The target was a histidine triad domain protein from Pseudomonadota.

Target sequence: MTQNCPLCAPEGEHVIVENDKFRIIRVDDPEFPGYFRLIWQDHLKEVSDLDPGDRLVMWDALTRLEEAVIEAMHPEKVNWAQFGTMVPHLHWHLIPRFPDDAAFPDSYWSPRRRETDPKVLAEREQAARRCAELIKERFA

Starting minibinder sequence: GEEYEKLAERMVKFAKKAGKEEFGLELLKAIVVILEDPDNVIIVAVFKFKREGEGEDQVFLVFLLVIEDPDEIEEAFEYFKEKLRKELEEYVQ

Predicted starting complex, target first:
């Protein structure tokens, strides 16, 4: 565990799945229901720092996470992103995207382009909660 | 149910009063959607505020409450109040 790394010493995470290799958490953003992160447990910076076997574990987990999101939420597209310039601890963002979401077709990190219908947001929240349960099942 | 509609009314009243009195913001738009399900109630609240006086600056805020038991309503309202104040404070700073 590296001192001052918020992903090594997390606080207040909404954990869906956790094992000795990675955890999957839900990100709390009311405008983007179903935004998950996959966080590698060990403090490693780059994908290439992983042993080849662990790369396969990670890739398989990301793929299964995406499959659950697609099945539960039926997005137009799932976005994957791996950054780490602020927090150099290997983690991925997985974000289901809809034509009416706040930023489509721009990235999640772009300025908002529209106000999504709050009824749609509530319905997506319900779907995201079902998605979280499906994820737990797929990783059990 | 009627208890969640009353909660929504309290949220709008609080947002309007706190926005104006504590932050100098006028509430322009308030929409609260209540989705009731056997296991939970999902509330999505949307508020749009404008600074009084200068310019045309506006802020659009979205809040989510998930209530699994009617006994949680007062805790959810307290959470909403804290979150709203935090968001408005960040906006006006």
């Amino acid at each position: 565990m590296t001192q001052n790394c918020p992903l090594c010493a997390p606080e207040g995470e909404h954990v869906i799945v956790e094992n000795d290799k990675f955890r999957i958490i839900r990100v709390d953003d009311p405008e983007f229901p179903g935004y998950f992160r996959l966080i590698w447990q060990d403090h490693l910076k780059e994908v290439s720092d992983l042993d080849p076997g662990d790369r396969l574990v990670m890739w398989d987990a990301l793929t299964r996470l995406e499959e659950a999101v697609i099945e539960a939420m039926h997005p137009e597209k799932v976005n994957w992103a791996q950054f780490g310039t602020m927090v150099p601890h290997l983690h991925w963002h997985l974000i289901p995207r809809f034509p009416d979401d706040a930023a489509f077709p721009d990235s999640y990190w772009s300025p908002r382009r529209r106000e999504t219908d709050p009824k749609v947001l509530a319905e997506r929240e319900q779907a995201a909660r079902r998605c979280a349960e499906l994820i737990k099942e797929r990783f059990a | 149910g009627e208890e969640y509609e009353k909660l929504a009314e309290r949220m709008v009243k609080f947002a309007k009063k706190a926005g104006k009195e504590e932050f100098g913001l006028e509430l322009l738009k308030a929409i609260v959607v209540i989705l009731e399900d056997p296991d939970n109630v999902i509330i999505v609240a949307v508020f749009k505020f404008k600074r009084e006086g200068e310019g045309e600056d506006q802020v659009f805020l979205v809040f989510l409450l998930v209530i699994e038991d009617p006994d949680e309503i007062e805790e959810a309202f307290e959470y909403f109040k804290e979150k709203l104040r935090k968001e408005l404070e960040e906006y006006v700073q």

Every structure and every effect on binding described here came from computation, not from experiment.

The first trial evaluated I31L with V66I, which badly hurt predicted binding, so the starting design remained the reference, the best design so far. The binder's Ile31 had only grazed the target's Pro118, while Val66, on the binder's third strand, had rested against the target's Arg129. The variant could not be placed reliably on the target. Both swaps kept hydrophobic side chains, which suggested a problem of shape, but neither could be blamed alone.

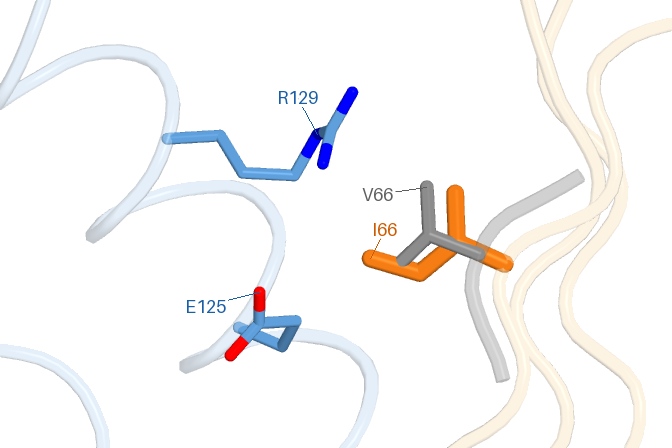
V66I beside the target's Glu125 and Arg129, with the old side chain in gray, the new one in orange and target residues in blue. Only one of the repeated predictions is pictured each time, with dashes for its possible hydrogen bonds; some don't hold up in repeat predictions, and the text doesn't count them.

For the V12L variant, binding was expected to be weaker than the reference's. Position 12 lay in the binder's first helix, and neither valine nor leucine made lasting contact with the target. Elsewhere, the binder's Asn40 gained a hydrogen bond to the target's Gln126, but the contacts did not explain the loss.

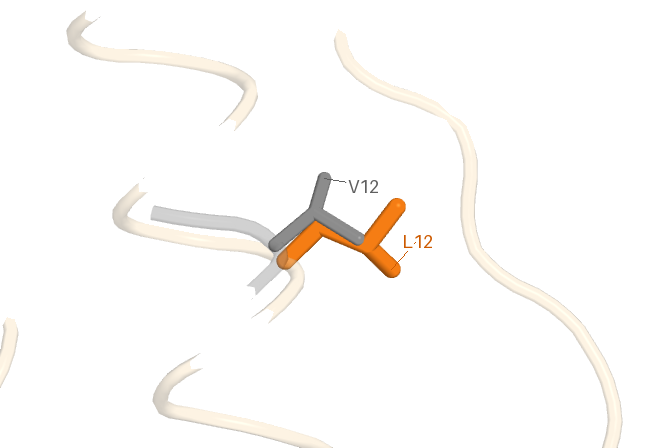
V12L in the binder, with no target residue near enough to be drawn.

With N40D and V44Y together, binding to the target was predicted to deteriorate. On the binder's second strand, Asn40 had just brushed the target's Arg129, whereas Val44 had nestled against Pro118, Leu121 and Ala122 of the target helix. No dependable pose emerged. Tyrosine may have been too large for that hydrophobic patch, though its effect was not separated from that of the aspartate.

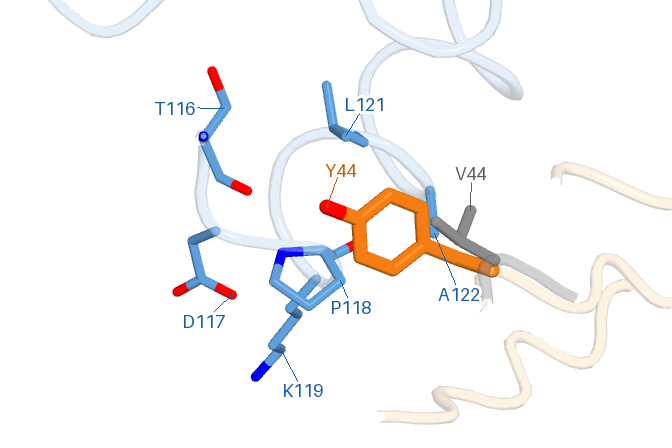
V44Y laid onto the reference pose, with the target's Thr116, Asp117, Pro118, Lys119, Leu121 and Ala122.

The next trial evaluated F60R, and this binder was modelled to bind more strongly than the reference. Phe60, on the binder's third strand, had leaned on the target's Glu115 without offering it a countercharge. Arginine kept that packing and formed salt bridges with the target's Glu31 and Glu115, so a long, positive side chain seemed the better partner for these acidic loops. F60R was carried forward in the new reference.

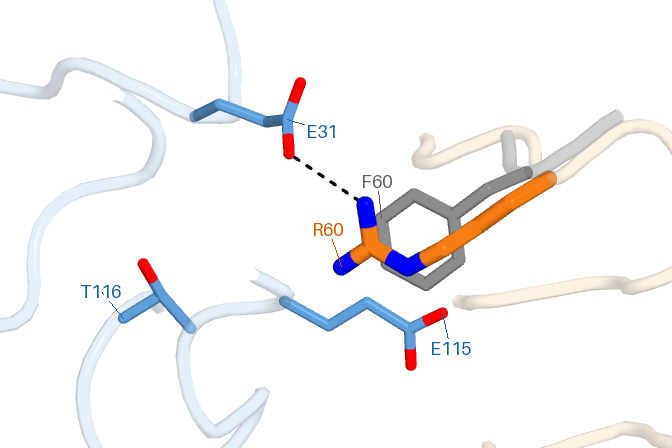
F60R with the target's Glu31, Glu115 and Thr116.

When the binder carried E68D, its computed affinity held about steady. Glu68, in a binder loop, had formed a salt bridge with the target's Arg129, and the shorter aspartate did the same. Either length of acid apparently reached its partner. The reference kept Glu68.

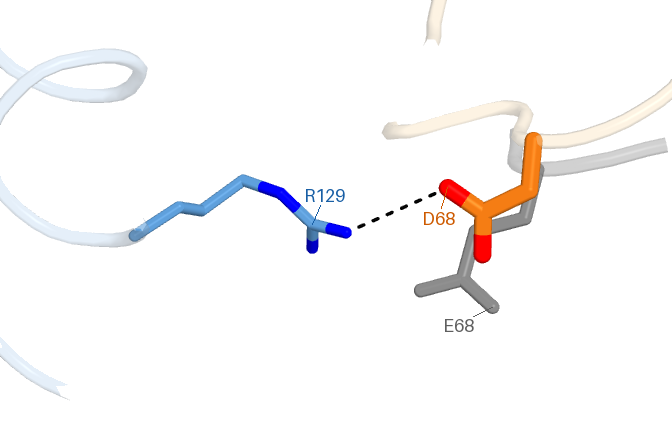
E68D with the target's Arg129.

Once I42K was made, the predicted interaction was severely undermined. Ile42, on the binder's second strand, had lain against Ala122, Glu125 and Gln126 of the target helix, and the lysine variant had no convincing bound arrangement. Although Glu125 might have looked like a partner for lysine, the position seemed to depend on the close fit of a branched hydrophobic side chain.

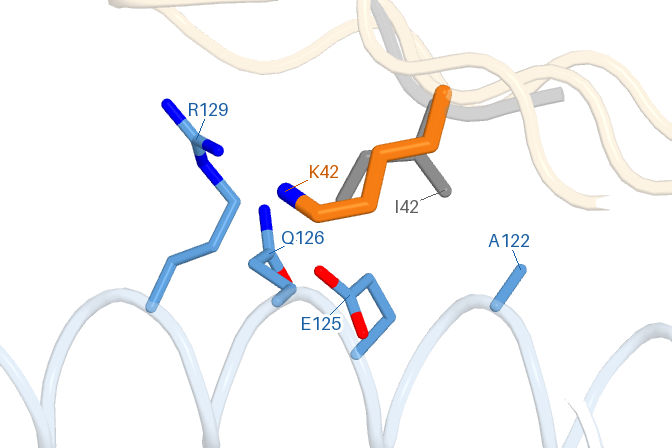
I42K laid onto the reference pose, with the target's Ala122, Glu125, Gln126 and Arg129.

Binding was then evaluated for L64R, which was predicted to help. Leu64, on the binder's third strand, had packed against the target's Pro30 and Glu125. Arginine preserved those contacts and added salt bridges to the target's Asp28 and Glu125. It also came near the target's Arg26, but the attraction to the acids appeared to outweigh that repulsion. The variant became the reference, now carrying F60R and L64R.

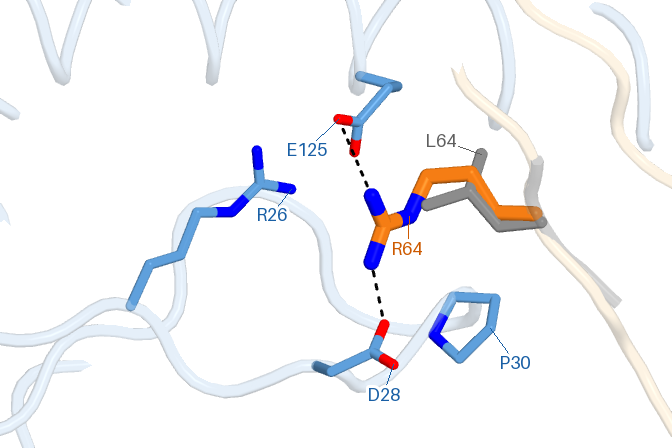
L64R with the target's Arg26, Asp28, Pro30 and Glu125.

For the V62K variant, binding was expected to be far weaker than the reference's. Val62 sat between the binder's Arg60 and Arg64 and touched the target's Pro30 and Glu31. With lysine there, the binder's placement became uncertain. The swap may have removed compact packing against the proline while crowding another positive charge between the arginines, costs that the nearby Glu31 seemingly could not repay.

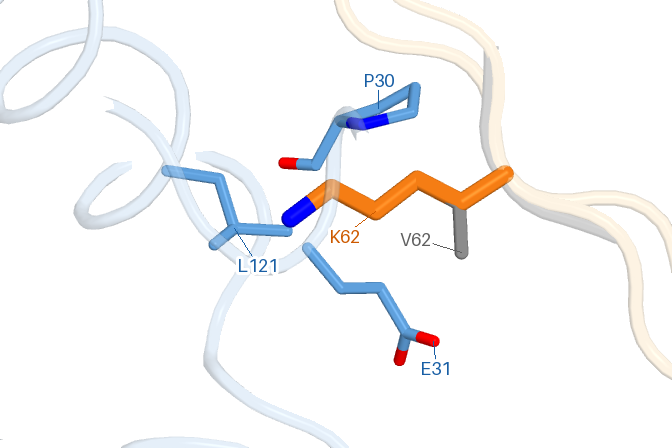
V62K laid onto the reference pose, with the target's Pro30, Glu31 and Leu121.

With R64E, predicted binding to the target deteriorated. The binder's Arg64 had paired with the target's Asp28 and Glu125, acids that would presumably repel a glutamate. The binder adopted a different pose, in which Glu64 formed a salt bridge with the target's Arg55 and both hydrogen-bonded to and packed against its Trp59. These new contacts did not appear to make up for the old ones, and Arg64 was retained.

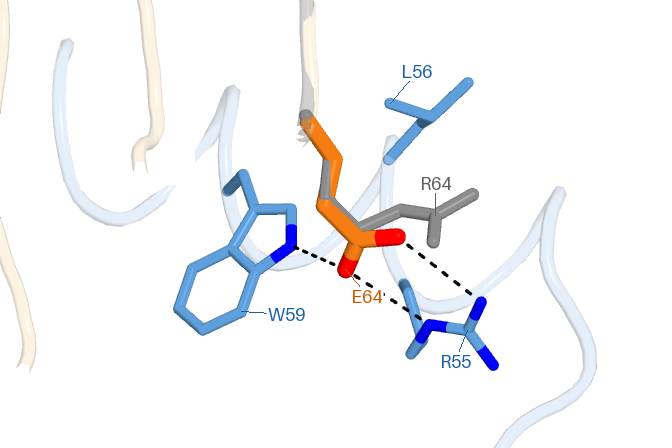
R64E with the earlier binder laid onto the variant's pose, beside the target's Arg55, Leu56 and Trp59.

Another trial combined D37H with R60A, and this binder was computed to bind much more weakly than the reference. Asp37, on the binder's first strand, had touched the target's Gln126 and hydrogen-bonded to it, while Arg60 had bridged the target's Glu31 and Glu115. No trustworthy complex was obtained. Alanine could not supply those salt bridges, a plausible cost, but the histidine may also have contributed.

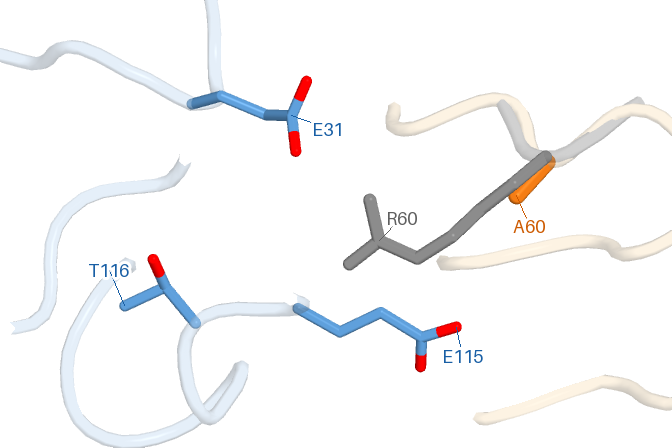
R60A laid onto the reference pose, with the target's Glu31, Glu115 and Thr116.

When the binder carried D37N and V66K, its predicted affinity fell sharply. The variant lacked a reliable pose. Asparagine could in principle have kept Asp37's hydrogen bond to the target's Gln126, whereas lysine put a positive charge where Val66 had rested on the target's Arg129. Repulsion was therefore a reasonable explanation, although V66K was never tested alone.

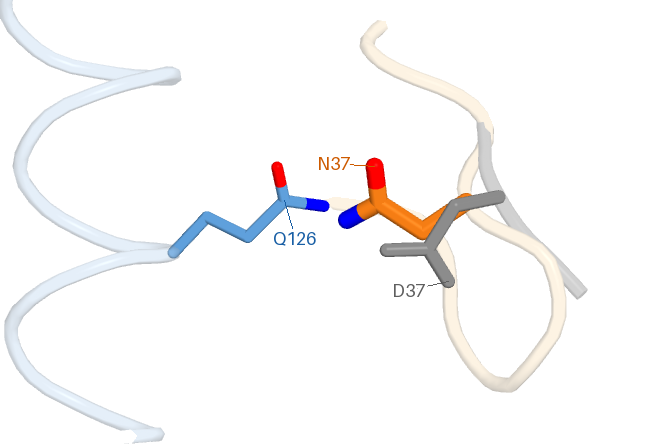
D37N laid onto the reference pose, with the target's Gln126.

Once D37S and N40E were made, the modelled interaction was greatly strengthened. The binder's Ser37 gave up the aspartate's hydrogen bond and only skimmed the target's Gln126. At position 40, where asparagine had scarcely reached the target's Gln126 and Arg129, glutamate packed against Arg129 and formed a salt bridge with it. That pairing offered a likely benefit, but the trial did not separate the contributions of the swaps. Both joined F60R and L64R in the new reference.

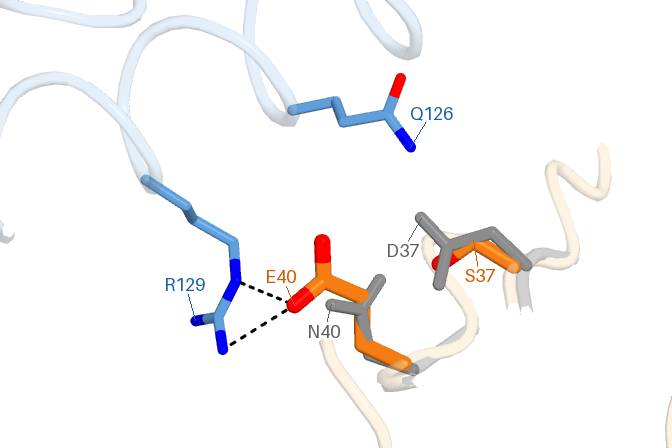
N40E and D37S with the target's Gln126 and Arg129.

Binding was evaluated for L35M with I42R, which hurt it greatly in the prediction. Leu35, on the binder's first strand, had covered the target's Ala122, Glu123 and Gln126, alongside the binder's Ile42. The variant could not be positioned with confidence. The result echoed I42K and was consistent with a long, charged residue fitting poorly at position 42, though methionine's share remained unknown.

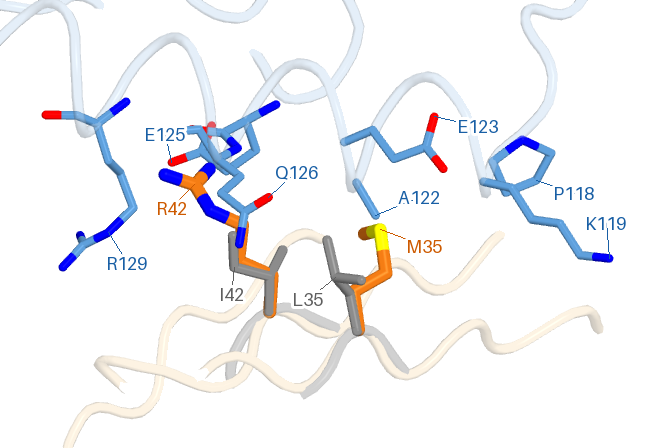
I42R and L35M laid onto the reference pose, with the target's Pro118, Lys119, Ala122, Glu123, Glu125, Gln126 and Arg129.

For the V62L variant, binding was expected to be roughly on par with the reference's. Leucine retained valine's contacts with the target's Pro30 and Glu31 and also reached its Leu121, with no clear benefit. Set beside V62K, this suggested that the position tolerated a little more hydrophobic bulk much better than a positive charge. The reference kept Val62.

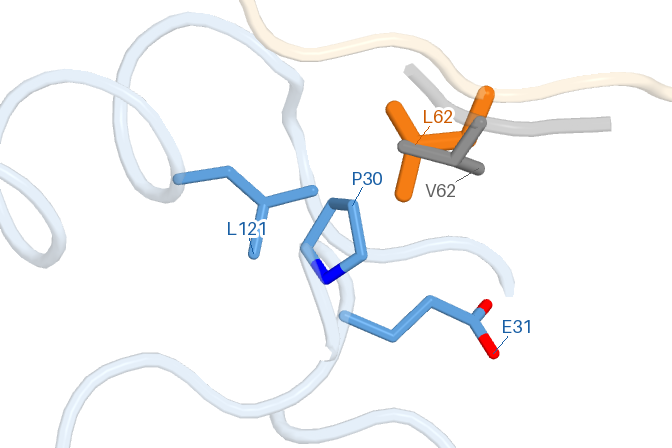
V62L with the target's Pro30, Glu31 and Leu121.

With I42T and R64L, binding was predicted to deteriorate severely. No well-defined pose was found. Returning the binder's position 64 to leucine removed the charge that had paired with the target's Asp28 and Glu125, while threonine offered a smaller, more polar surface to the target helix. Earlier designs had held a pose with Leu64, so I42T probably added to the damage, though it was not tried separately.

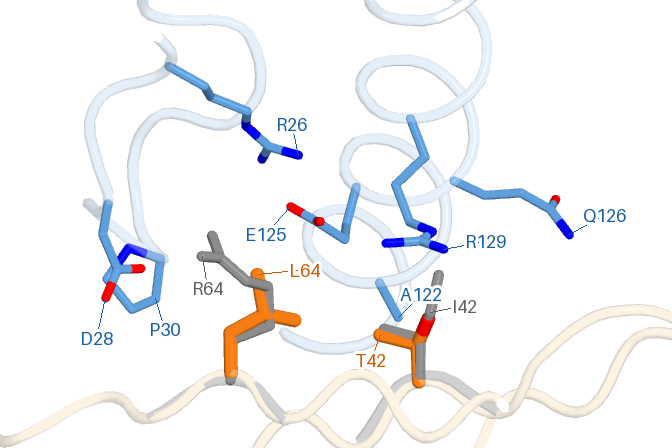
R64L and I42T laid onto the reference pose, with the target's Arg26, Asp28, Pro30, Ala122, Glu125, Gln126 and Arg129.

A trial of I42Y gave a binder modelled to bind far more weakly than the reference. Tyrosine still touched the target's Glu125 and Gln126, but it lost Ala122 and extended to Arg129. Meanwhile the binder's Glu40 stopped packing against Arg129, and its Ile31 settled against the target's Pro118. The ring seemed to fit the helix poorly and to intrude on Glu40, suggesting that position 42 depended on shape as well as hydrophobicity.

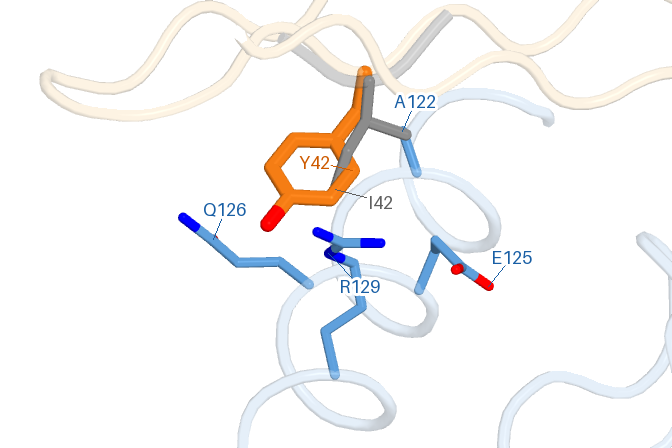
I42Y with the target's Ala122, Glu125, Gln126 and Arg129.

When the binder carried R60N, its computed affinity fell. Asparagine still packed against the target's Glu115 and made a hydrogen bond to it, but arginine's salt bridges to Glu31 and Glu115 were gone. As with phenylalanine, a neutral contact at this position appeared to be worth less than a positive charge that reached both acids. Arg60 stayed.

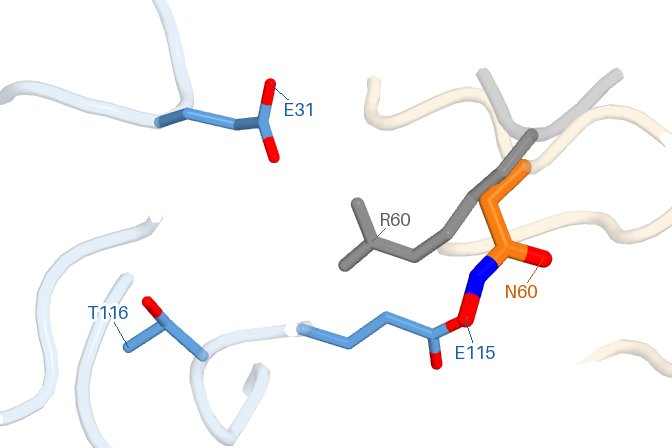
R60N with the target's Glu31, Glu115 and Thr116.

The best design overall carried D37S, N40E, F60R and L64R. It was predicted to bind far better than the starting design, and its interface was modelled with confidence.

Final sequence: GEEYEKLAERMVKFAKKAGKEEFGLELLKAIVVILESPDEVIIVAVFKFKREGEGEDQVRLVFRLVIEDPDEIEEAFEYFKEKLRKELEEYVQ

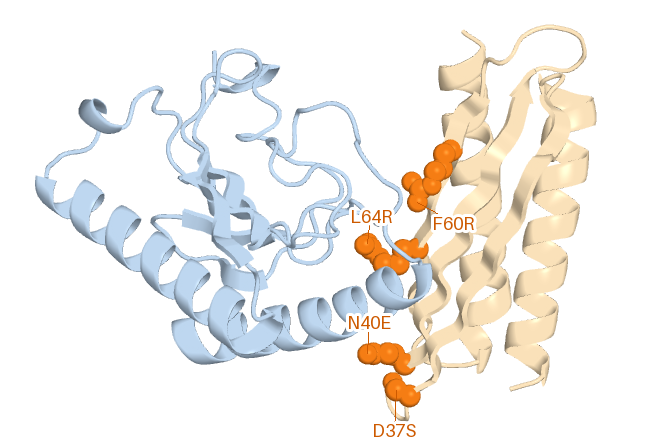
The whole final complex, with the target in pale blue, the binder in pale orange and side chains that differ from the start as orange spheres.

Taken together, the predictions favored a binder sheet with an aliphatic center and matched charges around it. The binder's Val33, Leu35, Ile42, Val44 and Val46 covered the target helix from Pro118 to Gln126. Isoleucine was strongly preferred at position 42, where every variant that replaced it fared much worse. Position 62 accepted valine or leucine against the target's Pro30 and Glu31.

Around that center, the predictions favored arginine at binder position 60, facing the target's Glu31 and Glu115, and at position 64, facing its Asp28 and Glu125. The binder's Lys48 also paired with Glu115, though it was never varied. The target's Arg129 was best served by valine at binder position 66, either acid at 68, and glutamate at 40, which was tested only together with serine at 37.

The predictions argued against lysine or tyrosine at binder position 42, lysine at 62, neutral residues at 60 and an acid at 64. From paired swaps alone, they also cast doubt on arginine or threonine at 42, a large ring at 44 and lysine at 66. A nearby target acid was not enough to justify a positive charge: the favored swaps to arginine kept the existing packing and added salt bridges to it.